Editing a nanobody against a WGR domain-containing protein

The target is a WGR domain-containing protein from Anaerolineaceae, possibly just one domain of it. Its site spans strands bearing nonpolar L15, I17, F28 and V57 and polar E30 and H55, plus the I50–N52 loop and P89.

Target sequence: MHLPGERLCYNLSMLMIKFVPEQKMARFYEVHVQSTLLDSHAVVCTWGSIKNGYHRVRMIKTQSIDEAEKIAKRIIQKKTKKGYAEMGP

Starting nanobody: QVQLVESGGGLVQPGGSLRLSCAASRSISSFLRVGWYRQAPGKERESVASHFLGLITNYADSVKGRFTISRDNAKNTVYLQMNSLKPEDTAVYYCTTKERGAVDESWGQGTQVTVSS

A model of the two together, with the target as the first chain:
């Protein structure tokens, strides 16, 4: 059920991948902004190793979708500077 | 949340084959990970096979060369082809998925595979 005045279009989402040649490893990092119809906004980060199947999840609750998007963009920028390549939303 | 329904389990003789299917309620092309776990009586669950976005496939050492994970995006279905089955493969097999952005994995209810003469 959609409430009047809520945003309906999309949530920011980015999957990033980094190869670590010296360790023969492939890592991923995903950032996803969640915005629900009923309650809360959050940034959900999932990261780990592609090859061994383990991953971790972190949720950062925020007061608004604008705050969540700002945090997500900063995380994406930091990971890009560390050699992660953007794979797309 | 995505719903997962496994099928294809059953009783089979050692050396036989089975093909497990996992039908998903949503498109699987966007899932971060799809895979299969199994749990034998009295043992912890273990990962058997997984796909990361269809790009990388992982197998448990105990099943390499015998099991093959695959997918059919048009049917929203993930498969596990199990060949050269051994009694130690007896377990409940679970389909698992991790959607992009989700905190928790989704799990099916499982399908029993029994390998016995």
């Amino acid at each position: 059920m959609h409430l009047p005045g809520e945003r309906l279009c999309y949530n920011l989402s980015m999957l990033m991948i980094k190869f670590v040649p010296e360790q023969k490893m492939a890592r991923f990092y995903e950032v996803h902004v969640q915005s629900t119809l009923l309650d809360s906004h959050a940034v959900v980060c999932t990261w780990g190793s592609i090859k061994n199947g383990y991953h971790r999840v972190r949720m950062i609750k925020t007061q608004s979708i604008d705050e969540a998007e700002k945090i997500a963009k900063r995380i994406i920028q930091k990971k890009t500077k560390k050699g992660y390549a953007e794979m797309g939303p | 949340q995505v719903q997962l329904v496994e099928s294809g389990g059953g009783l089979v003789q050692p050396g036989g084959s089975l093909r497990l299917s996992c039908a998903a309620s949503r498109s699987i092309s966007s899932f971060l990970r799809v895979g299969w776990y199994r749990q034998a009586p009295g043992k912890e669950r273990e990962s058997v096979a997984s796909h990361f976005l269809g790009l990388i496939t992982n197998y448990a050492d105990s099943v390499k060369g015998r099991f093959t994970i695959s997918r059919d995006n048009a049917k929203n279905t993930v498969y596990l082809q199990m060949n050269s089955l051994k009694p130690e493969d007896t377990a409940v097999y679970y389909c698992t998925t991790k959607e992009r952005g989700a905190v928790d994995e989704s799990w099916g209810q499982g399908t029993q595979v029994t390998v016995s003469s």

None of these binders has been made or assayed, so all structures and outcomes are computed. Numbering is sequential along each chain, not by an antibody scheme. Every edit is on the binder, and each design is compared with the parent, the best design so far.

1. Problem: Binder L53 touches target L15, V103 touches target V44 and V57, and R100 forms a salt bridge with target E30 and hydrogen bonds to S13 and P89. What does L53→A/R100→W/V103→T do? Solution: Predicted binding is weaker, with no reliable pose. Losing the salt bridge or nonpolar contact could be responsible.

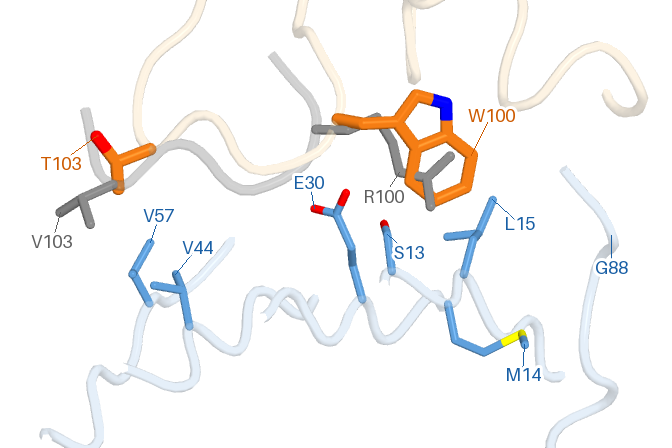
R100→W/V103→T near target E30, V44 and V57, with old side chains gray, new ones orange and target residues blue. Dashes in these pictures mark polar contacts in a single prediction; the description keeps to bonds found in a majority of the models.

2. Problem: Binder N58 hydrogen-bonds to the backbone of target I50 and K51. How does N58→E/R100→V/V103→M fare, again replacing the partners of target E30 and V57? Solution: It ranks worse and cannot be placed confidently. Valine cannot supply arginine's polar bonds, though any of the edits may matter.

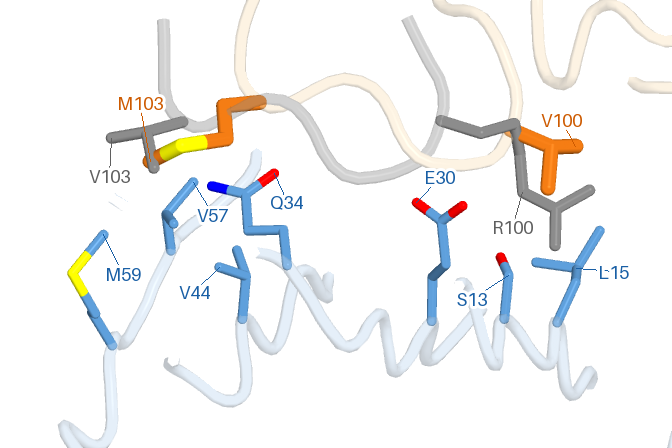
R100→V/V103→M near target E30, V44 and V57.

3. Problem: Binder G101 bonds through its backbone to target E30, while A102 grazes target T46. What follows from G101→F/A102→P? Solution: This is a poorer predicted binder, with an uncertain pose. Proline restricts the backbone and may distort CDR3, but its effect is not isolated.

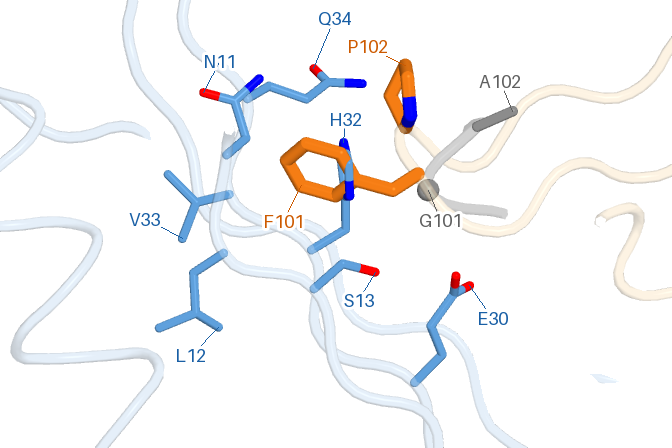
G101→F/A102→P laid onto the parent's pose, near target S13, E30 and H32.

4. Problem: Binder L32 rests against target L15 and F28, and E105 against target H55. Does L32→I/E105→R help or hurt? Solution: It is predicted to weaken binding, and no dependable pose emerges. Isoleucine branches nearer the backbone and may fit less well than leucine.

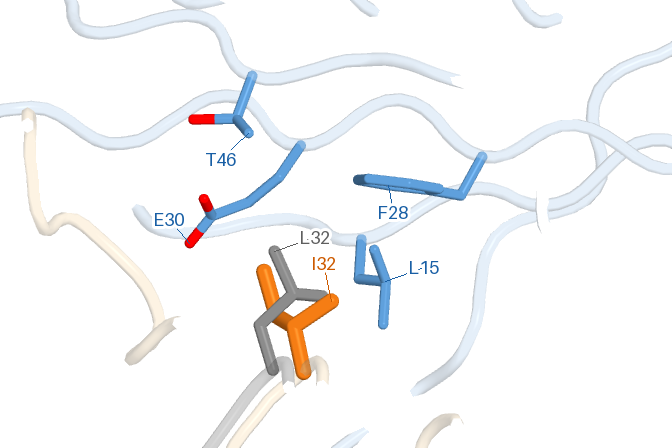
L32→I near target L15 and F28.

5. Problem: Beside binder L32, which meets target L15 and F28, R33 hydrogen-bonds to the backbone of target G53. What about L32→D/R33→Q? Solution: The design ranks worse, its placement unresolved. Aspartate probably suits this nonpolar patch poorly, especially with target E30 nearby.

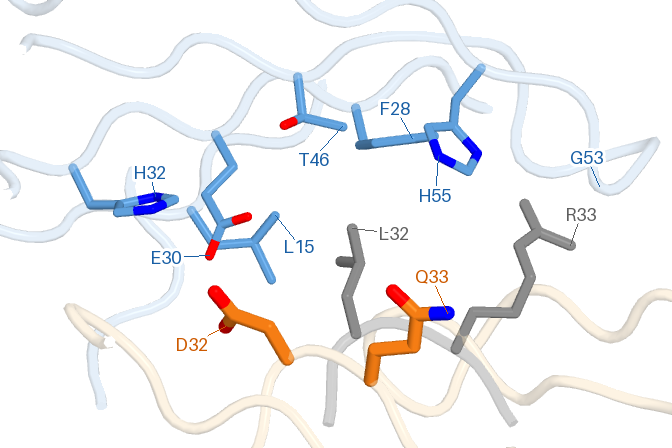
L32→D/R33→Q near target L15, F28, E30 and G53.

6. Problem: Binder F52 lies against target F28 and I50, and A102 brushes target T46. What comes of F52→I/A102→W? Solution: Predicted binding is weaker, without a trustworthy pose. Isoleucine may cover less than the ring does, or tryptophan may crowd CDR3.

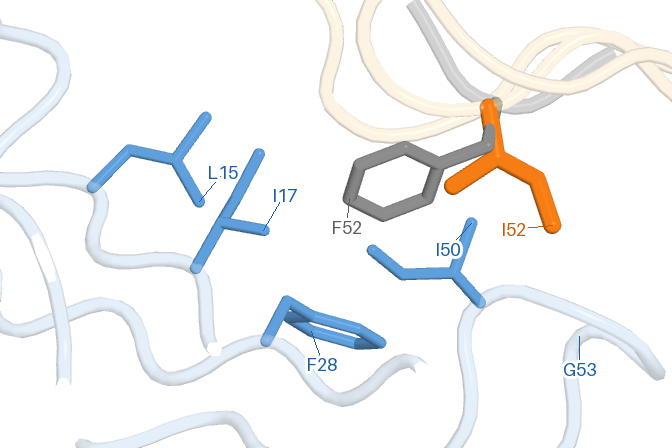
F52→I near target I17, F28 and I50.

7. Problem: Neither binder S50 nor E99 holds a lasting contact with the target. What does S50→A/E99→R do? Solution: It ranks better and becomes the parent. The new residues also stay off the target, so their contacts do not explain the gain. Elsewhere, binder F52 reaches target G53, L53 reaches target F28 and K98 hydrogen-bonds to target H55, while R33 loses its bond to target G53.

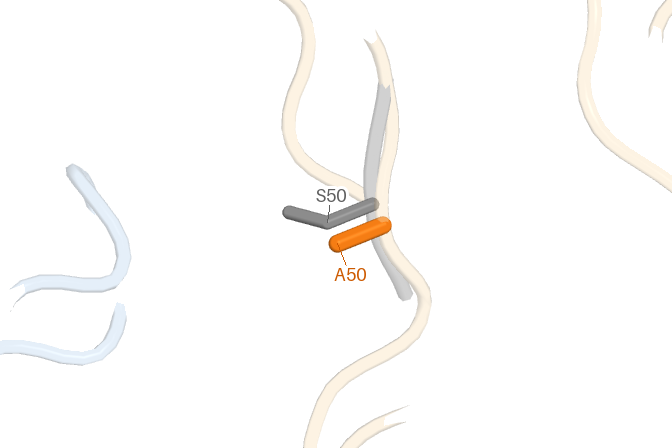
S50→A, with no target residue close enough to draw.

8. Problem: In this parent, binder G101 offers only its backbone bond to target E30, and E105 has no persistent contact. How does G101→F/E105→R fare? Solution: Predicted binding is far stronger, and both edits carry forward. The pose shifts. F101 keeps the backbone bond and spreads over target S13–L15, E30–H32 and P89, while R105 meets target Y54 and H55. Binder R33 now bonds to the backbone of target I50 and K51. The ring plausibly covers surface that glycine leaves bare. Both edits appear in designs that rank worse (3 and 4), so partner edits or the parent evidently matter.

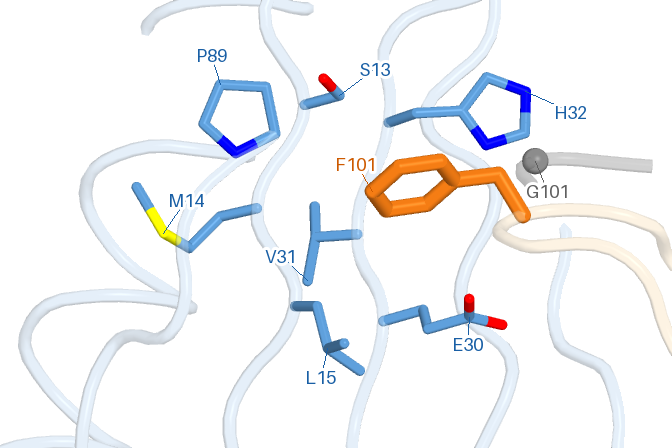
G101→F among target S13–L15, E30–H32 and P89.

9. Problem: Binder F52 now contacts target I17, F28 and I50, while A102 skims target E30, T46 and H55. What follows from F52→I/A102→H? Solution: It ranks far worse, with no reliable placement. As in design 6, losing the ring and enlarging residue 102 are both plausible causes.

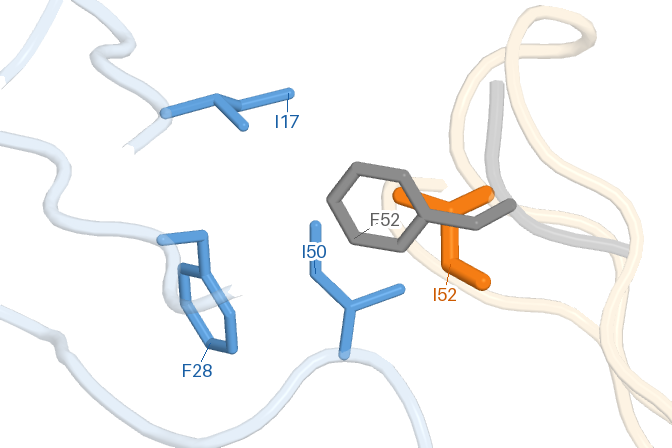
F52→I beside target I17, F28 and I50.

10. Problem: Binder R33 bonds to the backbone of target I50 and K51 and touches N52 and G53; binder N58 touches target K51. What about R33→H/N58→T? Solution: Predicted binding is about the same, and the parent stays. H33 only grazes the loop, while T58 still meets target K51. New contacts, including binder R105's hydrogen bond to the backbone of target G53, may offset the lost bonds.

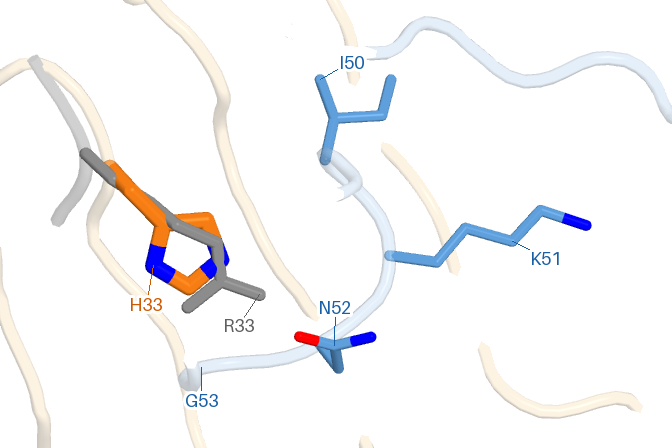
R33→H beside target I50–G53.

11. Problem: Binder R33 holds the target's I50–G53 stretch, whereas A50 and L55 make no lasting contact. What does R33→Y/A50→S/L55→I do? Solution: This is a better predicted binder and the new parent. Y33 lies against target N52 and G53 and bonds to the N52 backbone. The restored S50 bonds to the backbone of target K51, and I55 stays clear. Hydroxyl groups seem to suit this exposed backbone, though no edit earns the credit alone.

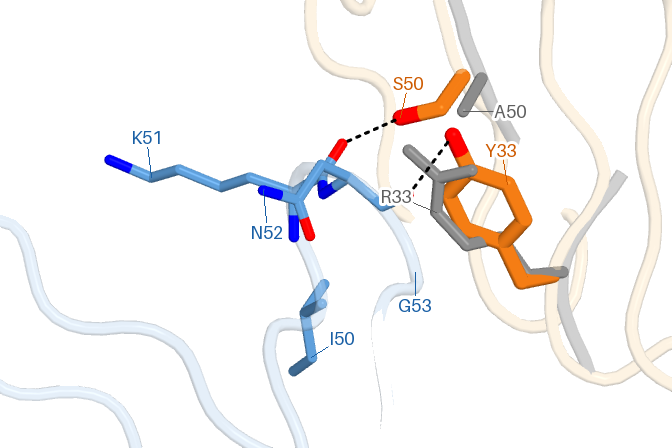
R33→Y/A50→S beside target I50–G53.

12. Problem: Binder L32 touches target L15, F28 and E30, and F52 touches target I17, F28 and I50. What comes of L32→P/F52→G? Solution: Predicted binding is far weaker, and the pose is uncertain. Both edits remove nonpolar bulk beside target F28 and may also reshape their loops.

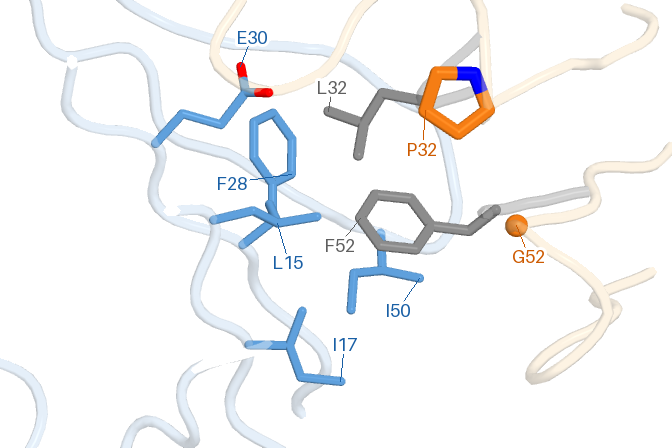
L32→P/F52→G laid onto the parent's pose, near target L15, I17, F28 and I50.

13. Problem: Binder Y33 holds target N52 and G53, G54 has no stable contact, and F101 covers the patch around target E30. How does Y33→S/G54→N/F101→P fare? Solution: It ranks far worse and finds no dependable pose. Two aromatic rings disappear, and proline lacks a backbone NH, which could cost the bond to target E30.

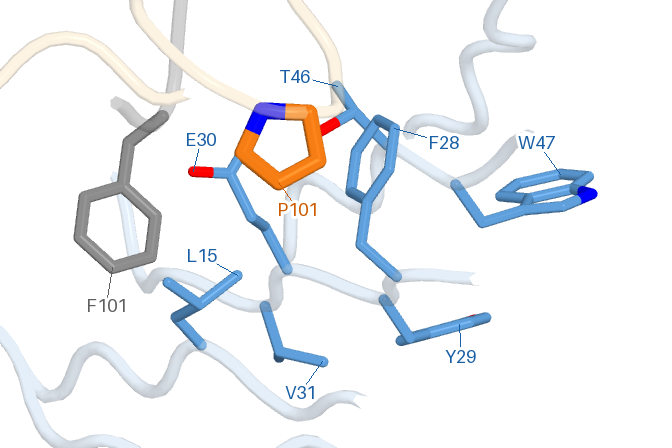
F101→P laid onto the parent's pose, near target L15, E30 and V31.

14. Problem: Binder R100 touches target L15 and bonds to the backbone of G88 and P89. Next come binder F101, spanning target S13–L15, E30–H32 and P89, and A102, lightly touching target T46. What follows from R100→Y/F101→H/A102→K? Solution: It is predicted to weaken binding greatly. Y100 loses arginine's bonds, and K102 finds no steady partner. H101 keeps target S13, E30 and H32 but loses M14, L15, V31 and P89, suggesting that a smaller, polar ring covers this patch poorly.

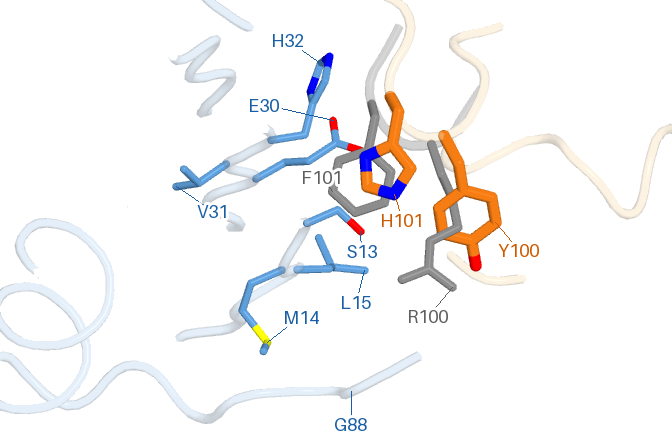
R100→Y/F101→H near target S13–L15, E30–H32 and G88.

15. Problem: Binder L32 meets target L15, F28 and E30, while V103 touches target V57 and bonds through its backbone to H55. What about L32→V/V103→E? Solution: This is a far poorer predicted binder. V32 reaches only target L15. E103 keeps the backbone bond but sets a charge against target V44 and V57. Both lost reach and misplaced charge may contribute.

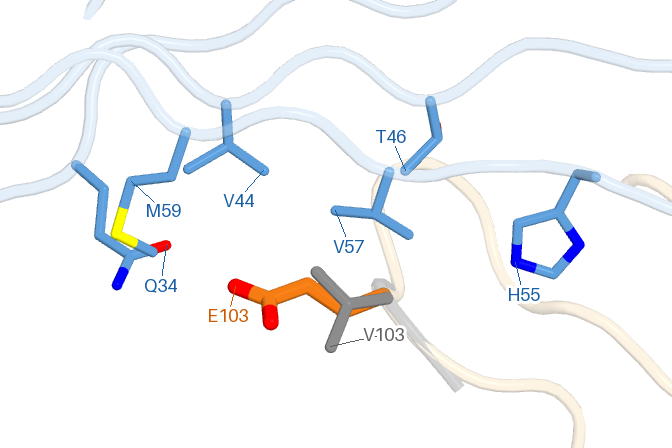
V103→E near target V44, H55 and V57.

16. Problem: Binder S50 bonds to the backbone of target K51, and V103 contacts target H55 and V57. What does S50→V/V103→T do? Solution: Predicted binding is weaker. T103 retains valine's contacts. V50 presses against target K51 and N52 without the hydrogen bond, and binder Y33 trades its bond to target N52 for one to G53. Valine may disturb the grip on the loop, or threonine may be too polar for target V57.

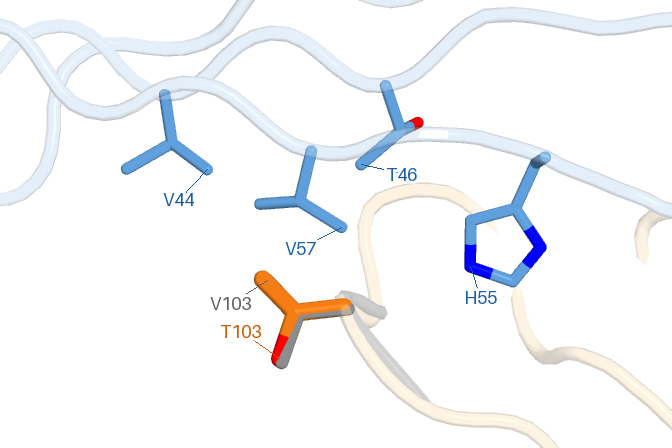
V103→T near target V44, H55 and V57.

17. Problem: Binder Y33 contacts target N52 and G53, and F52 contacts target I17, F28 and I50. What comes of Y33→Q/F52→K? Solution: The design ranks far worse and adopts a different pose. Q33 touches target L15, while K52 bonds to target S13 and forms a salt bridge with E30. These polar contacts apparently cannot replace what the rings provide.

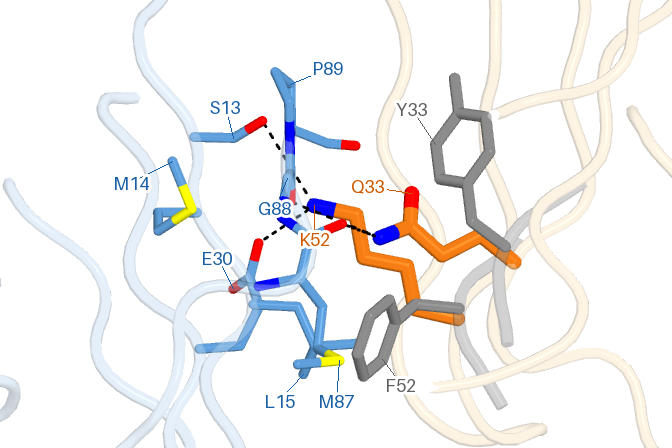
Y33→Q/F52→K near target S13, L15 and E30, with the parent laid onto the new pose.

The best overall is design 11, which ranks far better than the start and has a confidently predicted interface. It carries R33→Y/L55→I/E99→R/G101→F/E105→R, with position 50 back to serine.

Final nanobody: QVQLVESGGGLVQPGGSLRLSCAASRSISSFLYVGWYRQAPGKERESVASHFLGIITNYADSVKGRFTISRDNAKNTVYLQMNSLKPEDTAVYYCTTKRRFAVDRSWGQGTQVTVSS

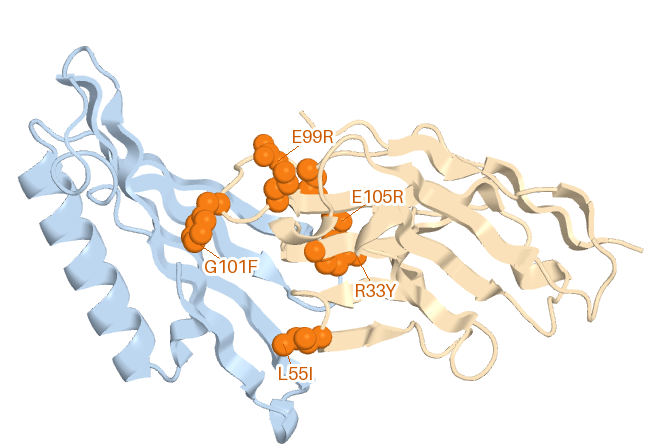
The final complex, with the target pale blue, the binder pale orange and side chains that differ from the start as orange spheres.

What does this target want? The predictions favor nonpolar cover on its strands: binder L32 and F52 around target F28, L53 against target L15, F101 across target S13–L15 and E30–H32, and V103 against target V57. They favor hydrogen-bond donors along exposed target backbone: binder Y33, S50 and R105 at target K51 and N52, and binder R100 at target G88 and P89. Binder K98 supplies a positive partner for target E30.

The predictions disfavor replacing binder L32, F52 or F101, putting polar groups at 103, enlarging A102 and introducing proline into these loops. Because every design combines edits, these preferences are inferences from groups of changes.